The target is the enamine deaminase RidA from an unclassified Syntrophus: METIRIRPKHFPVPVAPFSYAIKVIGGSFMFIPNQIPVDSRGQIVGKGDILSQATQVYENLKAILSERNVTFENIVKLTWYLTTRENWKPVVEVRNKYFKDKWPAATFVLLDRLSREDVLIELNAIAIIE

The starting binder is a nanobody: EVQLVESGGGLVQAGGSLRLSCAASGFTLDDKIAYWYRQAPGKEREWVAAILSSGLASYADSVKGRFTISRDNSKNTVYLQMNSLKPEDTAVYYCNVLEISRKTPAKHYWGQGTQVTVSS

Residues are numbered sequentially along each chain, without an antibody numbering scheme. The site is mostly helical, with target residues K47 to K62 on one side and K89 to K100 on the other. It mixes charged side chains with less polar surface at L51, T55, P90 and Y98. The binder's CDR1 meets target S52 and K97, its CDR2 gathers around target E93, and its CDR3 runs across target T55, E59 and K62. Framework residue W47 rests against target G48 and D49.

All structures and binding effects here come from computation, with nothing measured. Each variant makes one substitution in the template, meaning the best design so far.

We begin with L52→Y in CDR2, where the binder's leucine lies against target L51 and E93. The substitution is a large predicted loss for binding. No reliable binding arrangement emerges, so there are no new contacts to inspect, but the aromatic ring may be too bulky for the space leucine fills. The starting design remains the template.

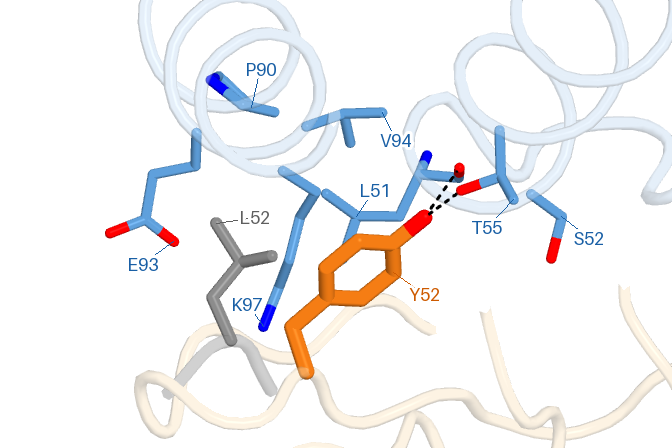
L52→Y is shown with target L51, S52, T55, P90, E93, V94 and K97, the old side chain in gray, the new in orange and the target residues in blue. Only one of the repeated predictions is pictured each time, with dashes for its possible hydrogen bonds; only those that persist from model to model count as bonds in the text.

A34→P changes a CDR1 alanine that has no consistent contact with the target. Carrying it, the binder is expected to attach more firmly. Proline makes no consistent contact either, but binder Y35 gains a hydrogen bond to the backbone of target S52, and binder L52 now meets target P90. Because proline restricts the backbone, it may help by positioning other residues. A34→P joins the template.

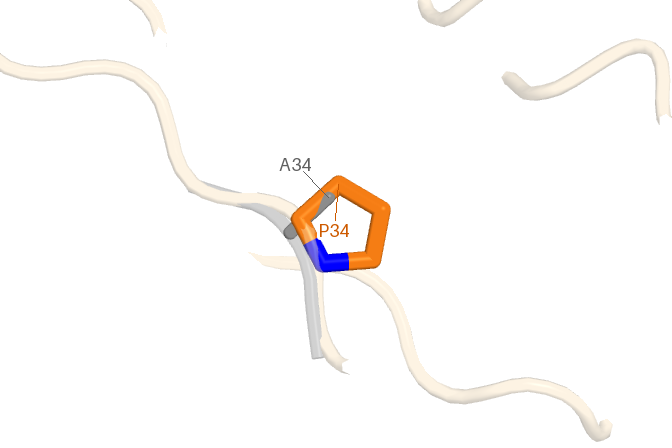
A34→P is shown, with no target residue near enough to draw.

Next comes P105→G in CDR3, where the proline only grazes target E59 and K62. Predicted binding is diminished by it. Glycine grazes the same pair, but the backbones of binder S101 and T104 lose their hydrogen bonds to target K62. New bonds from the binder's R102 backbone to target K62, and from binder Y35 to target D49, apparently do not compensate. Proline probably holds a loop shape that flexible glycine cannot, and it stays.

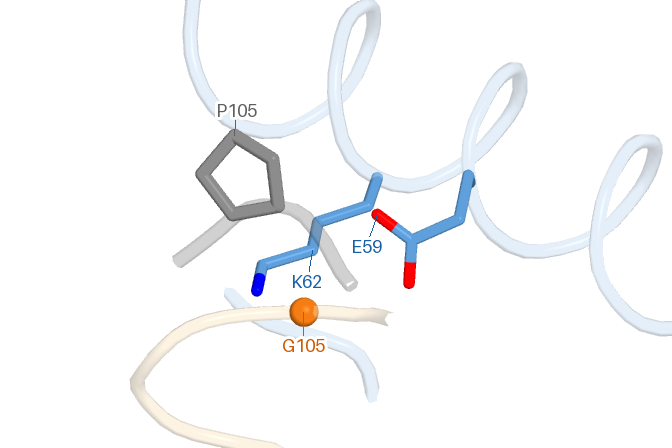
P105→G is shown with target E59 and K62.

L56→S replaces a CDR2 leucine that rests on target K89 and P90. This variant's modelled grip is about as tight as before. The small, polar serine gives up both contacts and only brushes target E93, which suggests that leucine's packing here contributes little. The template is unchanged.

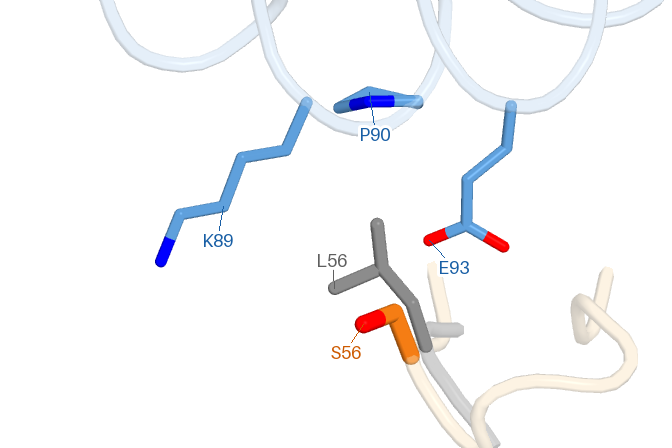
L56→S is shown with target K89, P90 and E93.

Nearby in CDR2, S54→G removes a hydroxyl that hydrogen-bonds to target E93. If you make this substitution, predicted binding goes down. Glycine keeps only a faint contact with E93. A hydroxyl is a good donor to a carboxylate, so the missing bond may be part of the cost, along with a more flexible loop. Serine stays.

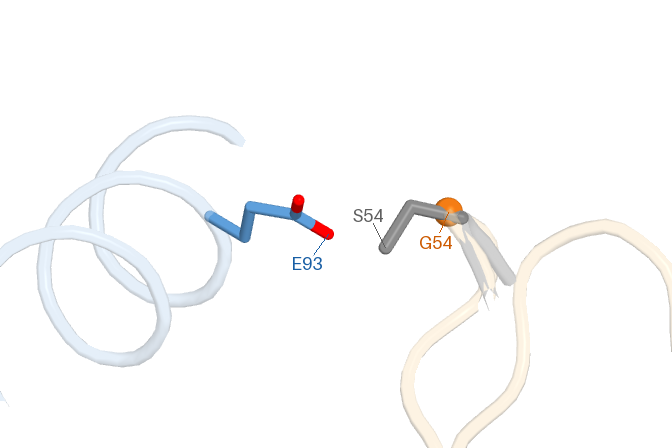
S54→G is shown with target E93.

I100→L alters a CDR3 isoleucine nestled against target T55, K97 and Y98. Compared with the template, the variant is predicted to bind worse. Leucine keeps T55 and K97 but loses Y98. The two side chains are the same size and branch at different carbons, so isoleucine's shape probably suits this patch better. It is retained.

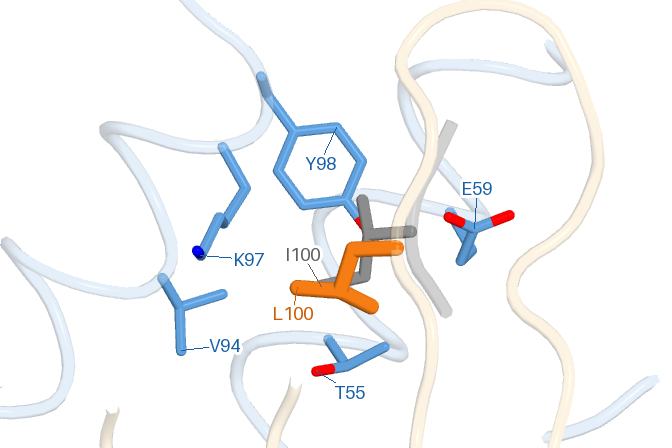
I100→L is shown with target T55, E59, V94, K97 and Y98.

S54→N puts an amide in place of the binder hydroxyl that bonds to target E93. It is a computed loss for binding. Asparagine still hydrogen-bonds to E93 and also lies against it, so the contacts do not explain the result. Perhaps the position needs serine's small size as well as its bond. The template keeps S54.

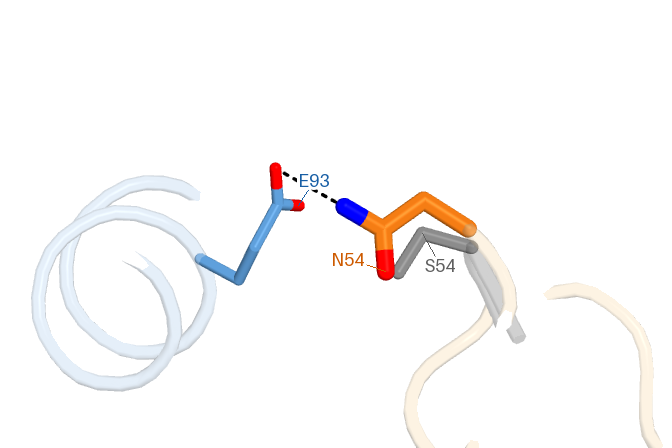
S54→N is shown with target E93.

L52→N changes the binder leucine that now touches target L51, P90 and E93. The variant's predicted grip is far looser than before, and it cannot be placed on the target with confidence. Asparagine is close to leucine in size but polar, which suggests that this spot needs a hydrophobic surface as well as a fit. Leucine stays.

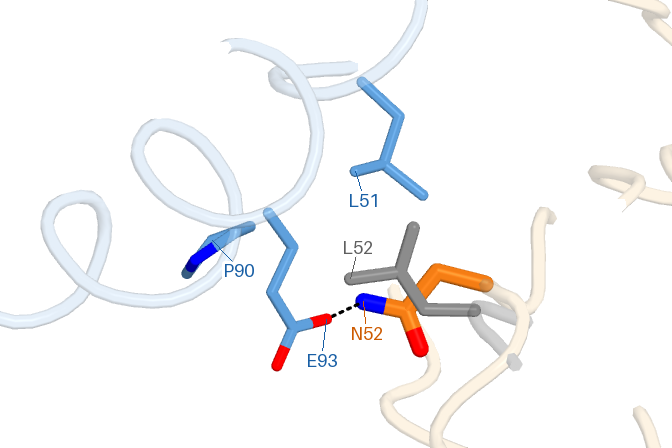
L52→N is shown with target L51, P90 and E93.

L98→V shortens a CDR3 side chain that sits against target T55. With it, the binder is expected to attach less firmly. Valine hardly reaches T55, and binder L52 loses its contact with target P90. Leucine's extra length probably bridges the gap and helps seat the binder, and the template keeps it.

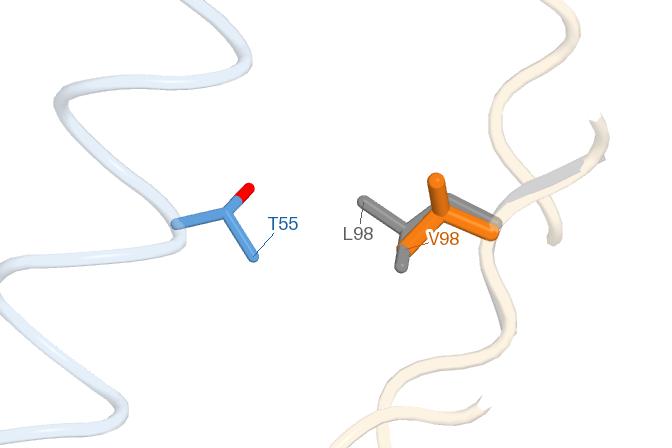
L98→V is shown with target T55.

Consider I33→V in CDR1, where the template's isoleucine makes only light contact with target L51. Modelled binding is reduced by it. Valine lightly touches target L51 and K97, and such marginal contacts offer no clear reason for the drop. Isoleucine is retained.

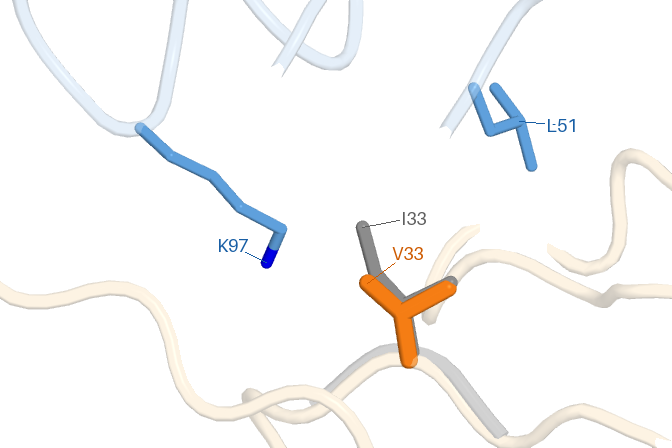
I33→V is shown with target L51 and K97.

L52→Y returns, now in the template carrying P34, where the leucine contacts target L51, P90 and E93. The computed grip is much looser than the template's. Again no dependable complex emerges. The proline has not made tyrosine acceptable, consistent with a local limit on space at binder position 52. The template stands.

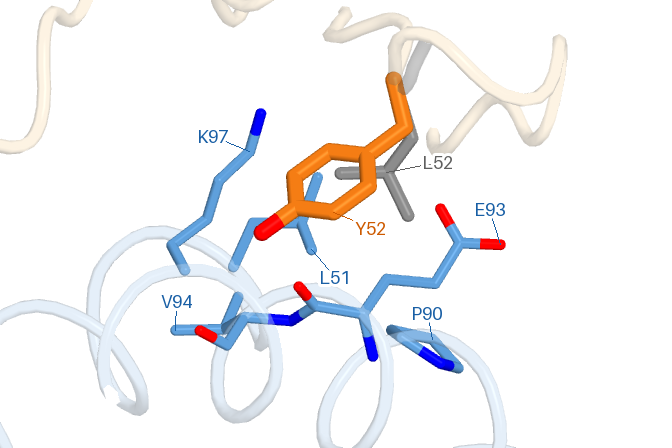
L52→Y is shown with target L51, P90, E93, V94 and K97.

A106→G removes the methyl group from a CDR3 alanine that lies against target E59 and hydrogen-bonds to it through the backbone. Make this substitution and predicted binding falls steeply, leaving no trustworthy placement on the target. Glycine could in principle form the same backbone bond, so the likely costs are the lost packing and a floppier loop. Alanine stays.

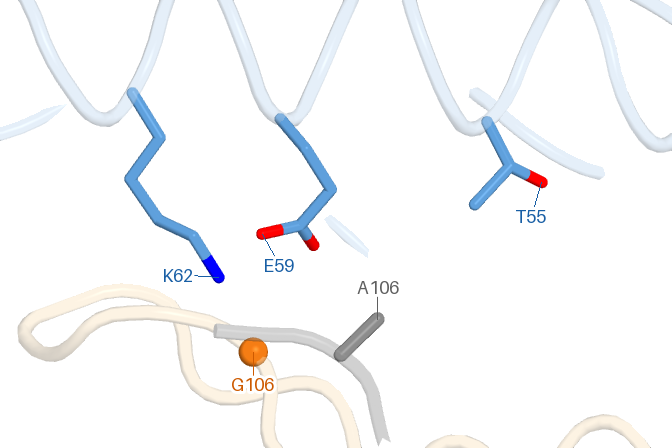
A106→G is shown with target T55, E59 and K62.

S54→V exchanges the binder serine bonded to target E93 for a branched, nonpolar residue. Set against the template, its binding is predicted to be worse. Valine holds no lasting contact with the target, and its side chain cannot donate a hydrogen bond. Together with glycine and asparagine, this points to a preference for a small hydroxyl side chain. S54 is kept.

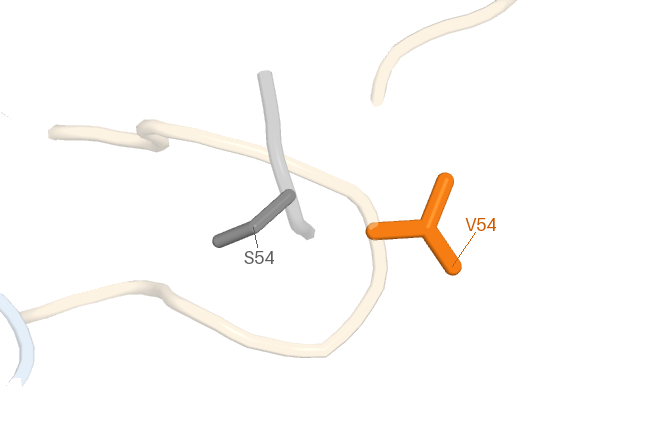
S54→V is shown with the old binder overlaid on the new pose and no target residue near enough to draw.

L52→E puts a carboxylate where the binder's leucine meets target L51, P90 and E93. It is a large loss for modelled binding, and no convincing complex is found. Burying a charge beside L51 and P90 is probably costly, and E93 may repel it too. The template keeps leucine.

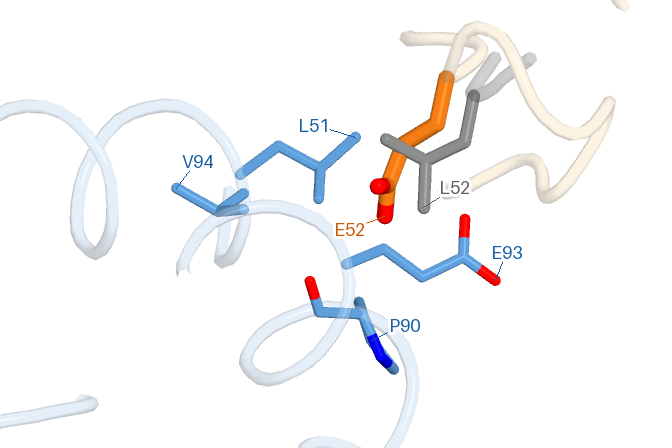
L52→E is shown with target L51, P90, E93 and V94.

L56→R brings a positive charge to the CDR2 position where leucine leans on target K89 and P90. The binder carrying it is expected to attach with about equal firmness. Arginine lies along target K89, P90 and E93 and forms a salt bridge with E93, but its charge also comes close to that of K89. Attraction and repulsion may roughly cancel. The substitution is not carried forward.

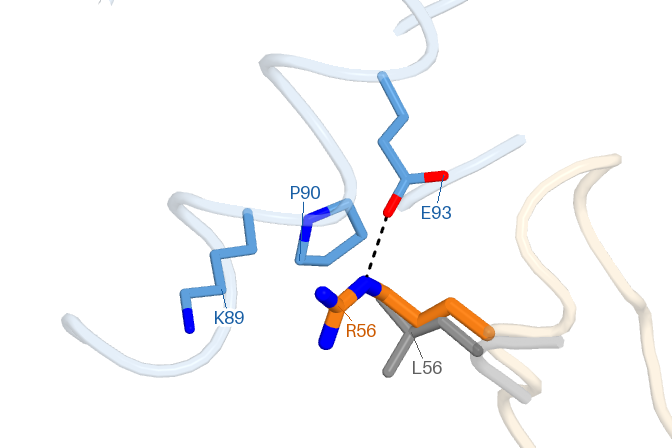
L56→R is shown with target K89, P90 and E93.

L56→I swaps that same leucine, resting on target K89 and P90, for its isomer. Predicted binding is enhanced by it. Isoleucine touches the same two residues, so the contacts leave the gain unexplained, although branching nearer the backbone might steady this part of CDR2. L56→I joins A34→P in the template.

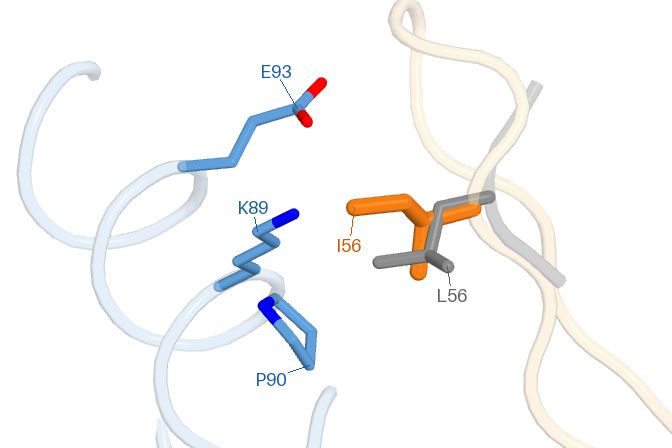
L56→I is shown with target K89, P90 and E93.

H108→R replaces a CDR3 histidine that has no stable contact with the target. This variant's predicted grip is far tighter than before. Arginine hydrogen-bonds to target S52, while binder Y35 gains both a hydrogen bond and packing with target D49, and binder I56 loses its contact with target P90. The longer side chain probably spans a gap that histidine could not, building a polar network with Y35 that outweighs the lost packing. H108→R is carried forward.

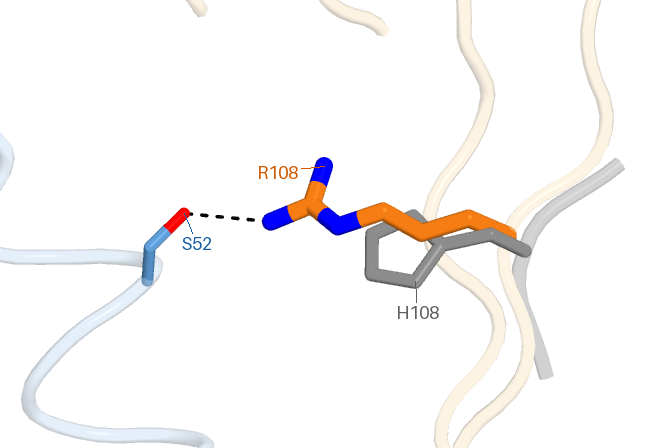
H108→R is shown with target S52.

The best design overall combines A34→P, L56→I and H108→R, and is predicted to bind far better than the start, with a confidently modelled interface. Its sequence is: EVQLVESGGGLVQAGGSLRLSCAASGFTLDDKIPYWYRQAPGKEREWVAAILSSGIASYADSVKGRFTISRDNSKNTVYLQMNSLKPEDTAVYYCNVLEISRKTPAKRYWGQGTQVTVSS

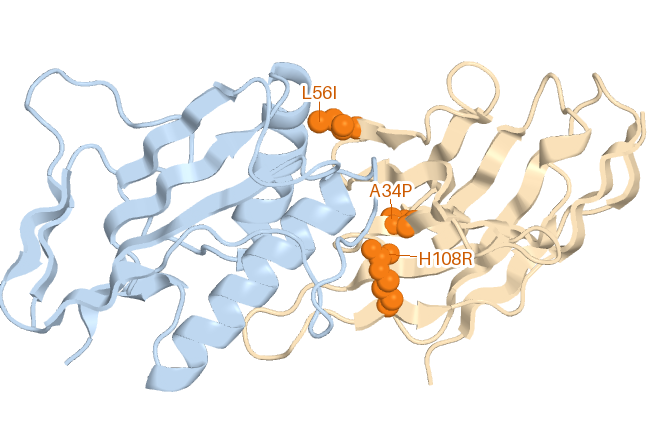
The whole final complex is shown with the target in pale blue, the binder in pale orange and the side chains that differ from the start as orange spheres.

For this target, the predictions favor well-fitted aliphatic side chains surrounded by hydrogen bonds. They want leucine at binder position 52 against target L51, P90 and E93, leucine at binder 98 reaching target T55, and isoleucine at binder 100 against target T55, K97 and Y98. Around these, they favor a small hydroxyl at binder 54 for target E93, and a long donor, arginine, at binder 108 for target S52, alongside binder Y35 bonded to target D49 and S52.

Loop shape seems to count as well. The binder's prolines at 34 and 105 are favored despite little or no direct contact, and its alanine at 106 supplies both packing and a backbone bond to target E59. Binder position 56 is more forgiving, accepting serine or arginine and doing best with isoleucine. The final model also has binder D31 bonded through its backbone to target K97, binder W47 against the target's K47 to D49 loop, and binder R102 in a salt bridge with target E73, though no variant tests these.

In the binder, the predictions argue most strongly against tyrosine, asparagine or glutamate at 52 and against glycine at 106. They also disfavor glycine at 105, moving away from serine at 54, shortening the side chains at 33 and 98, and shifting the branch point at 100.